Side-chain swaps in a minibinder against a GIY-YIG protein

The target is a GIY-YIG domain-containing protein from Halobacteria.

Target sequence: MSGTYVLVIDVSRSTTIEVGALGDREFATGTYAYIGSAFGPGGFSRVDRHRELAAGDRETRHWHVDYLLGHPATRLERAITFPDADRECELADSLPGEFVSGFGASDCDCPAHLLATPGGDAVLEAALDEGGRLERE

Starting minibinder sequence: QRRRIRFRISVRLDYENGDVVTTAYYFYGRRAPSERLVAAVVRSVIANQRRARARERGYRVTNVYVRIVDSRGNTYYYTYRYRDDRLYLISQRQ

A model of the two together, with the target as the first chain:
């Protein structure tokens, strides 16, 4: 199954993270939302890859979000999926937050795919209002 | 994109000691946020302030005022009381 997804990521303390070619970026303590797509072969199995990387079970860094998820000050809290829908930029606009400039937006019109949000419950409620499905475990 | 409405949510926290904190967020949607979403934003703001003030004992939120303005000129108001880690809706008006 394929579509769009949202990752809710907690940053437990203010930290500087080297995000690949973006270089060092400062992240304040708080909750972030990453919006990604999973239309390639395997579909939403990409979310499982994110969970593996966040758990320390994967060392390869390919996407900007990999550097965030692999950092010890971060924790992947939730994933919300939008099956059969290509809604990355739409969701980036509709979730409450502020864009983290340049993060993950190399091939679309929206300014970023990562938001600094008020918190995980706010992201979840907004995503559910948009028709998202909360993923278990 | 032209069918989505821009909302600005302003959350004012009143503290027992007389302090006031205000924060705001923007988002787009097809309809006004549900009260459930507004309450979730309020709880998140309170939690964020608690993390930021972890060393300040006795710093208690008492009342919460929410003002939402949309790009079509509508304004929505919510008033909450915060007590014993619970949020109580006092009033909701458009």
């Amino acid at each position: 199954m394929s579509g769009t997804y949202v990752l809710v990521i907690d940053v437990s303390r203010s930290t500087t993270i080297e995000v690949g070619a973006l270089g060092d970026r400062e992240f304040a303590t708080g909750t972030y939302a990453y919006i990604g797509s999973a239309f390639g072969p395997g579909g939403f199995s990409r979310v499982d890859r994110h969970r593996e990387l966040a758990a320390g079970d994967r060392e390869t860094r390919h996407w900007h979000v990999d550097y965030l998820l692999g950092h010890p000050a971060t924790r992947l809290e939730r994933a919300i999926t939008f099956p059969d829908a290509d809604r990355e930029c739409e969701l980036a606009d509709s979730l409450p937050g502020e864009f983290v400039s340049g993060f993950g937006a190399s091939d679309c019109d929206c300014p970023a795919h990562l938001l600094a949000t008020p918190g995980g419950d706010a992201v979840l409620e907004a995503a559910l209002d948009e028709g998202g499905r909360l993923e278990r475990e | 994109q032209r069918r989505r409405i821009r909302f600005r949510i302003s959350v004012r926290l009143d503290y027992e000691n007389g302090d006031v904190v205000t924060t705001a967020y923007y988002f787009y949607g097809r309809r006004a946020p549900s009260e459930r979403l507004v309450a979730a934003v309020v709880r998140s703001v309170i939690a964020n302030q608690r993390r930021a003030r972890a060393r300040e004992r006795g710093y208690r939120v008492t009342n919460v005022y929410v003002r939402i303005v949309d790009s079509r000129g509508n304004t929505y108001y919510y008033t909450y009381r915060y007590r014993d880690d619970r949020l109580y809706l006092i009033s909701q008006r458009q």

Every structure and outcome here reflects how a prediction model sees the interface, and none is a laboratory measurement.

The first design makes the swap R36K in the binder's helix, where the arginine forms a salt bridge with target E125. It scores level with the starting sequence, which remains the parent sequence for the next design. K36 rests against E125 without the salt bridge, suggesting that this particular pairing is dispensable, at least while the positive charge is kept.

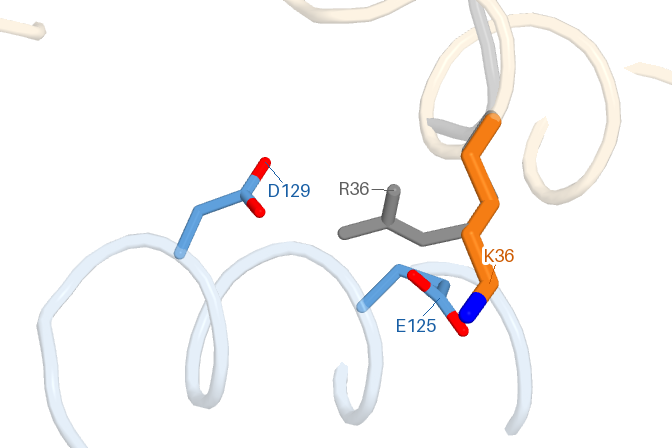
R36K beside target E125 and D129, with the old side chain in gray, the new one in orange and target residues in blue. Here and below, any dashes link polar atoms that lie close in one sampled model; the text goes by what most predictions agree on, which may be fewer bonds.

Y25V shortens a residue in the binder's second strand that lies against P118, a proline in a target loop. The modelled interaction is about as strong as before, and the swap is not kept. Valine still reaches P118, which may be enough in this parent, although binder Y28 loses its contacts with target D93.

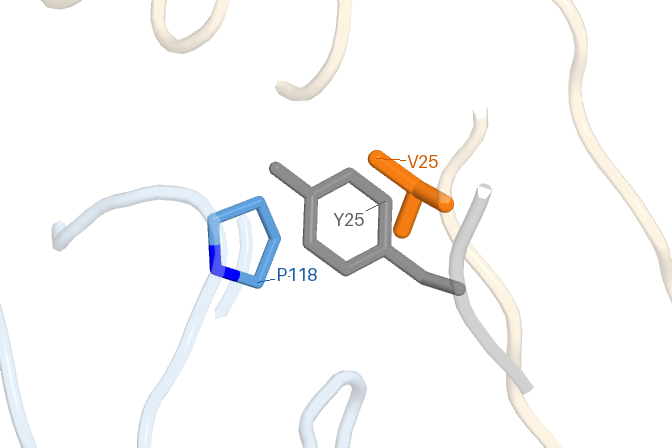
Y25V next to target P118.

In the third strand, V69T gives a hydroxyl group to a position with no regular partner on the target. Neither a gain nor a loss is predicted. Threonine has nearly the shape of valine and also stays out of contact, so the parent sequence stands.

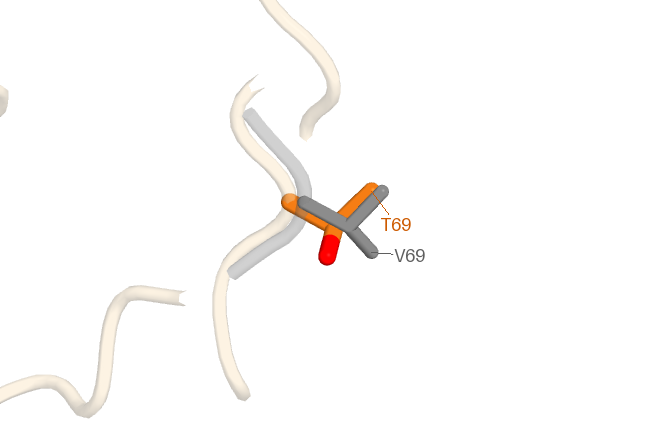
V69T, with no target residue near enough to show.

L37Y puts an aromatic ring on the binder's helix, where leucine nestles against E125 and A126 of a target helix. This design scores far below the parent sequence. The model can no longer place the binder with confidence, so there are no new contacts to interpret. Tyrosine may fit poorly where the two helices meet.

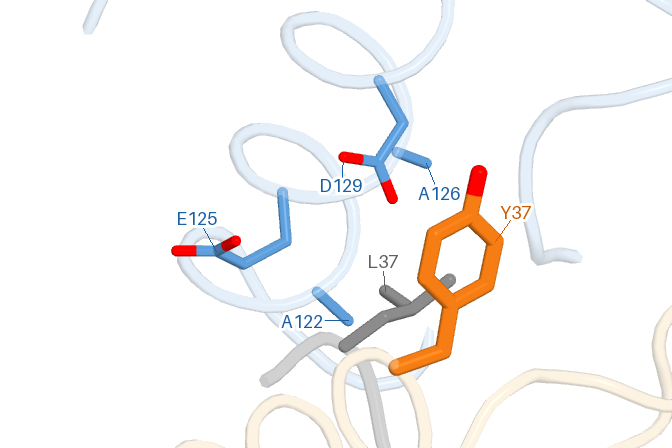
L37Y with target A122, E125, A126 and D129.

Y28F removes a hydroxyl from the second strand, at a tyrosine that leans on target D93 and shares a backbone hydrogen bond with it. By the model, binding is about as likely as before, and Y28 stays. Phenylalanine preserves both interactions, so the tyrosine hydroxyl appears to add little.

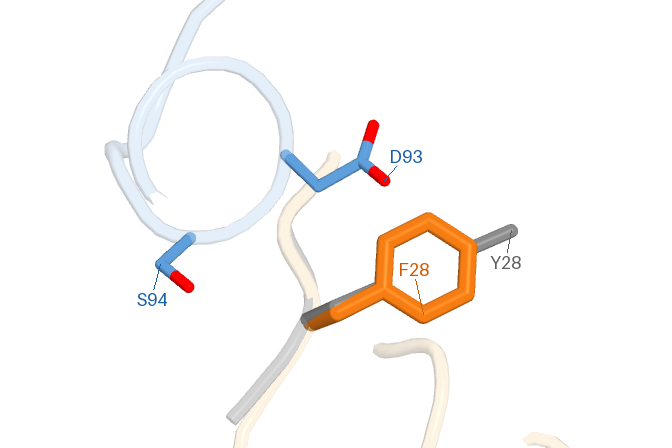
Y28F alongside target D93 and S94.

S44L replaces a small helix residue that touches target P118 with a branched, hydrophobic one. The result is a large predicted loss, and the swap is dropped. No reliable binding arrangement emerges. One plausible reading is that the helix passes too close to the target loop here to make room for leucine.

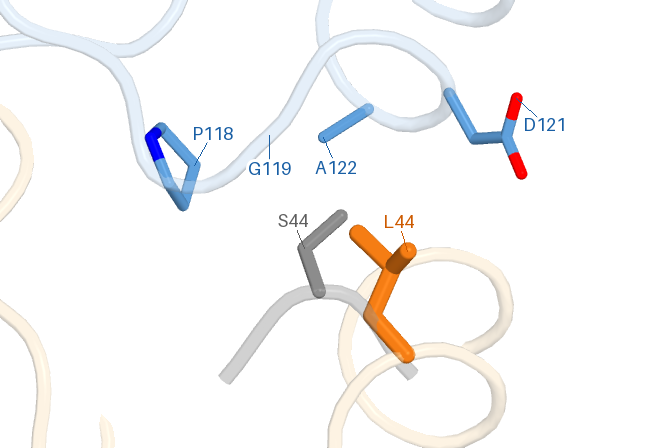
S44L with target P118, G119, D121 and A122.

F27Y adds a hydroxyl to the second-strand ring that sits against target P96. The design scores about even with the parent sequence and is set aside. Y27 keeps the proline contact, as expected of either flat ring. Elsewhere, binder Y26 meets target E98 and binder V41 meets target P118 and A122, while binder R51 loses its hydrogen bond to the backbone of target V11. Added contacts need not mean a better prediction.

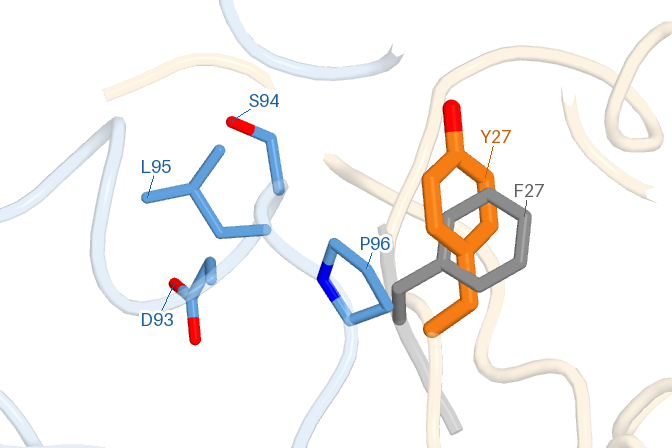
F27Y near target D93, S94, L95 and P96.

A52L enlarges a residue farther along the helix, where alanine has no lasting contact with the target. The modelled interaction gets much stronger, and this design becomes the parent sequence. Yet L52 has no consistent target partner in this design either. Binder V41 now touches target P118, while binder N48 and R51 lose their hydrogen bonds to the backbones of target P118 and V11, respectively. These changes do not readily explain the gain. Leucine might help settle the helix in place, but that is conjecture.

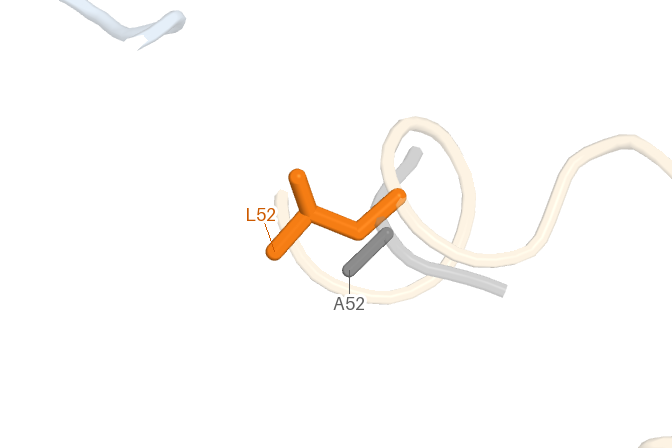
A52L, with no target residue within drawing distance.

S44Y is made on this new parent, in which the serine fits against target P118 and G119 and hydrogen-bonds to the backbone of target A122. By the model, the design is far less likely to bind, so serine is retained. Tyrosine still touches P118 and G119, but its hydrogen bond goes to the backbone of target T31. Binder A40 parts from target E125, and binder R4 loses a hydrogen bond to target S94. Taken with S44L, this suggests that bulk at position 44 disturbs the seating of the helix.

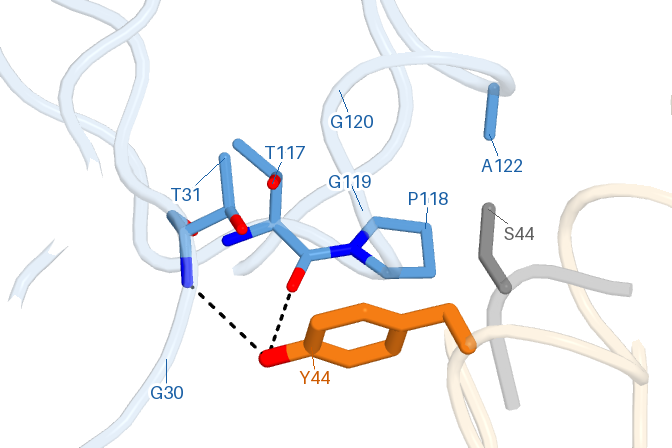
S44Y among target T31, P118, G119 and A122.

Y25M exchanges a ring for a flexible chain at a strand position that now contacts target G97, T117 and P118. A large loss is predicted, and the parent sequence is unchanged. Methionine keeps only the P118 contact. Binder Y26 loses its backbone hydrogen bond with target G97, and the contacts of binder V41 with P118 and binder R4 with target S94 also go, though binder R43 gains a salt bridge with target D121. Since valine was tolerated before A52L, the tyrosine may matter more in this parent, where it touches more of the target.

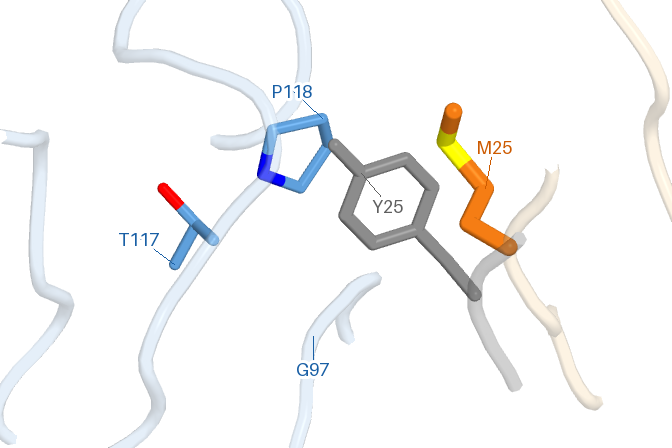
Y25M facing target G97, T117 and P118.

Y28S puts a small polar residue in place of the strand tyrosine that lies on target D93 and pairs with its backbone. This design scores far above the parent sequence and replaces it, so A52L + Y28S is carried forward. S28 hydrogen-bonds to both the side chain and the backbone of D93, and its own backbone pairs with that of target S94. Binder R4 also comes near the like-charged target R87. Phenylalanine made no difference here, so the likely benefit is a short hydroxyl-bearing side chain that suits this polar stretch of target helix better than a ring does.

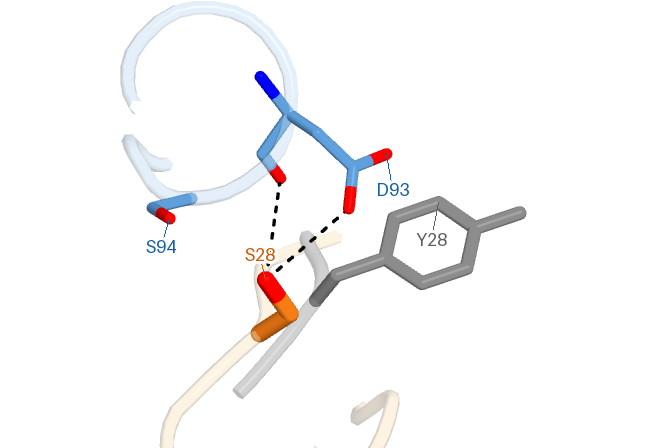
Y28S beside target D93 and S94.

R51N shortens and neutralizes a helix residue that forms a salt bridge with target D10 and rests against target T29. The modelled interaction gets much weaker, and the swap is discarded. Asparagine makes no persistent contact with the target. It probably lacks both the reach and the positive charge needed to engage the aspartate on the target's strand.

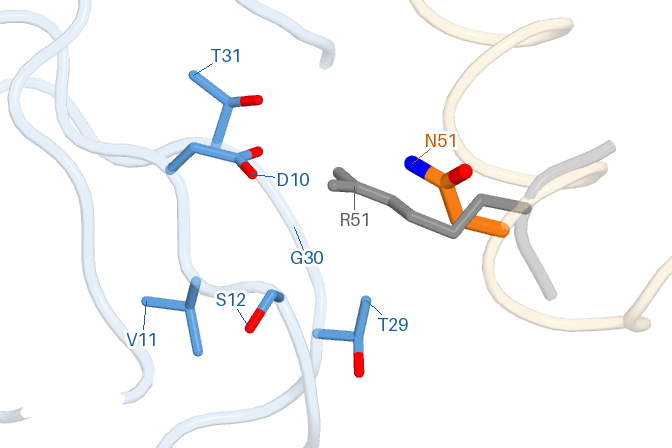
R51N with target D10, V11, S12 and T29.

V42A trims a helix residue that does not regularly touch the target. The prediction hardly moves, and V42 is retained. Alanine is likewise out of contact, which may be why it is tolerated. Binder R51 trades its contact with target T29 for a hydrogen bond to the backbone of target V11.

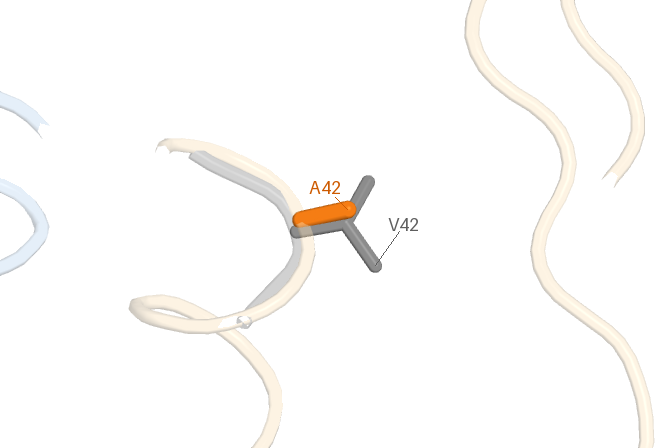
V42A, with no target residue close enough to appear.

Y25L places a branched aliphatic side chain in the second strand, where the current parent's tyrosine touches target P118. The design scores far below the parent sequence and is not kept. Leucine fails to hold a target contact, and the binder shifts position. Binder R4 leaves target R87, E90 and S94 and instead hydrogen-bonds to the backbone at target A92, D93 and L95. As with methionine, hydrophobic character alone seems insufficient once A52L is present, and the ring against the proline may help hold the binder in register.

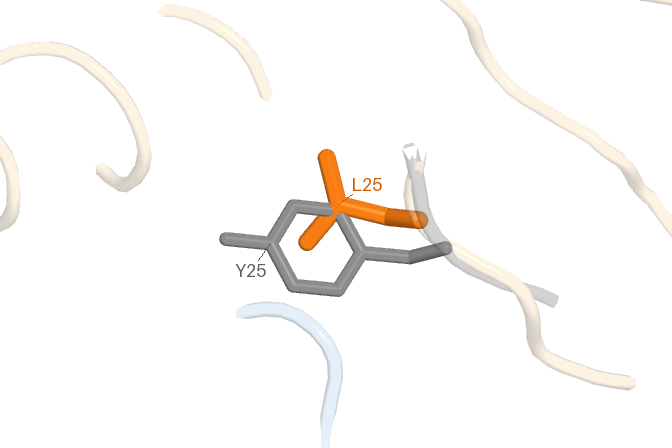
Y25L, with the old binder overlaid on the new pose and no target residue near enough to show.

In the fourth strand, T75V replaces a hydroxyl with a methyl group at a site lacking any stable target contact. Binding is about equally likely, by the model, and the parent sequence stands. Valine finds no target partner either, and both of these branched residues generally suit a strand.

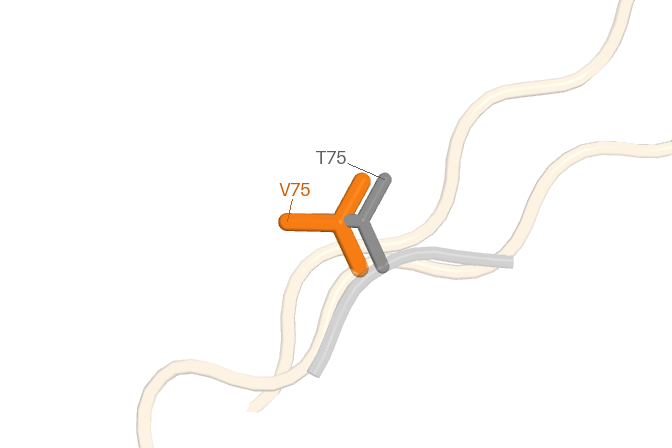
T75V, with no target residue in drawing range.

Y77R brings a positive charge to the same strand, replacing a tyrosine that does not engage the target. It scores on a par with the parent sequence and is not carried forward. Although the target is rich in acidic residues, the arginine forms no lasting pair with any, presumably because it is too far away.

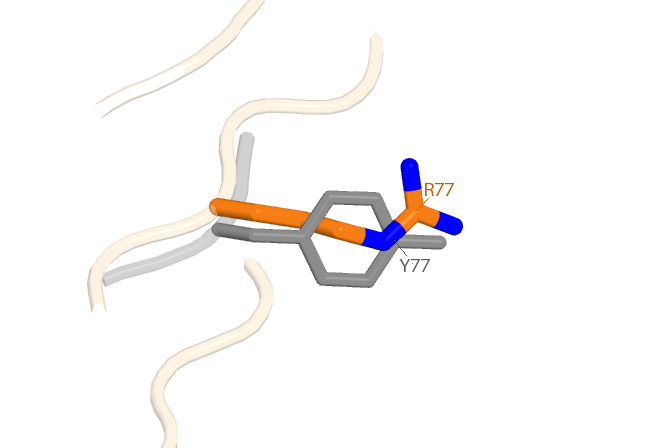
Y77R, with no target residue near enough to draw.

Q49N shortens an amide side chain on the helix that has no consistent contact with the target. The modelled interaction stays much the same, so Q49 remains. Asparagine also goes without a partner, as fits a conservative change outside the contact surface. Binder R51 picks up the hydrogen bond to the backbone of target V11, to no evident benefit.

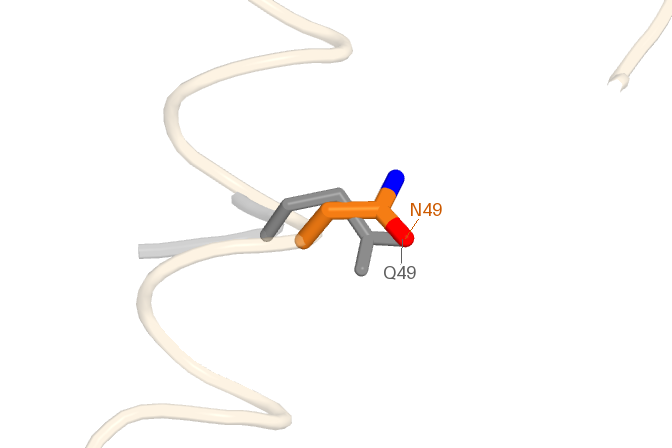
Q49N, with no target residue close enough to include.

L37W introduces the largest aromatic side chain where the helix leucine meets target E125 and A126. The outcome is a predicted loss, and leucine is kept. Tryptophan holds both contacts and also reaches target P96, but binder A40 separates from target D121, binder V41 from target A122, and binder R4 from target S94. The ring may gain its own contact at the expense of the surrounding fit. Size cannot be the whole explanation, since the smaller tyrosine caused a larger loss, albeit in an earlier parent.

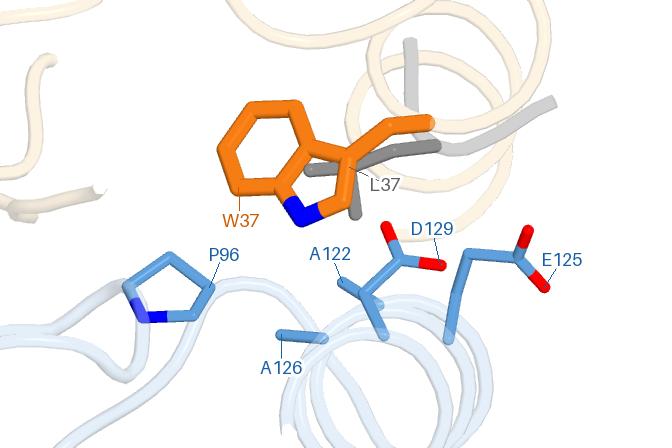
L37W with target P96, A122, E125, A126 and D129.

The best design overall is A52L + Y28S, which scores far above the starting sequence and has a confidently predicted interface.

Final sequence: QRRRIRFRISVRLDYENGDVVTTAYYFSGRRAPSERLVAAVVRSVIANQRRLRARERGYRVTNVYVRIVDSRGNTYYYTYRYRDDRLYLISQRQ

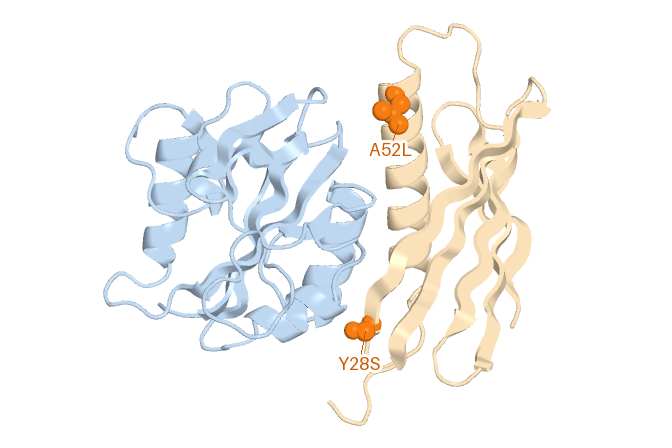
The final complex, with the target in pale blue, the binder in pale orange and the side chains of binder S28 and L52 as orange spheres.

The predictions favor a binder that meets this target with a strand and a helix. On the strand, they favor serine at 28 to hydrogen-bond with target D93 and S94, and tyrosine at 25 against target P118. Either phenylalanine or tyrosine serves at 27 against target P96, while the backbone of binder Y26 pairs with target G97. On the helix, they favor leucine at 37 against target E125 and A126, a small serine at 44 beside the P118 loop, and a long, positive arginine at 51 for target D10. Leucine is preferred to alanine at 52 and touches target T29 in the final complex, though its benefit appeared without that contact.

Binder A40 and V41 add close packing, and binder R4 and R30 form salt bridges with target E90, but none of these was varied. Position 36, near target E125, accepts arginine or lysine, and the swaps at 42, 49, 69, 75 and 77 make little difference. By the model, the things to avoid are aromatic rings at 37, bulk at 44, a short neutral residue at 51 and, with L52 in place, methionine or leucine at 25.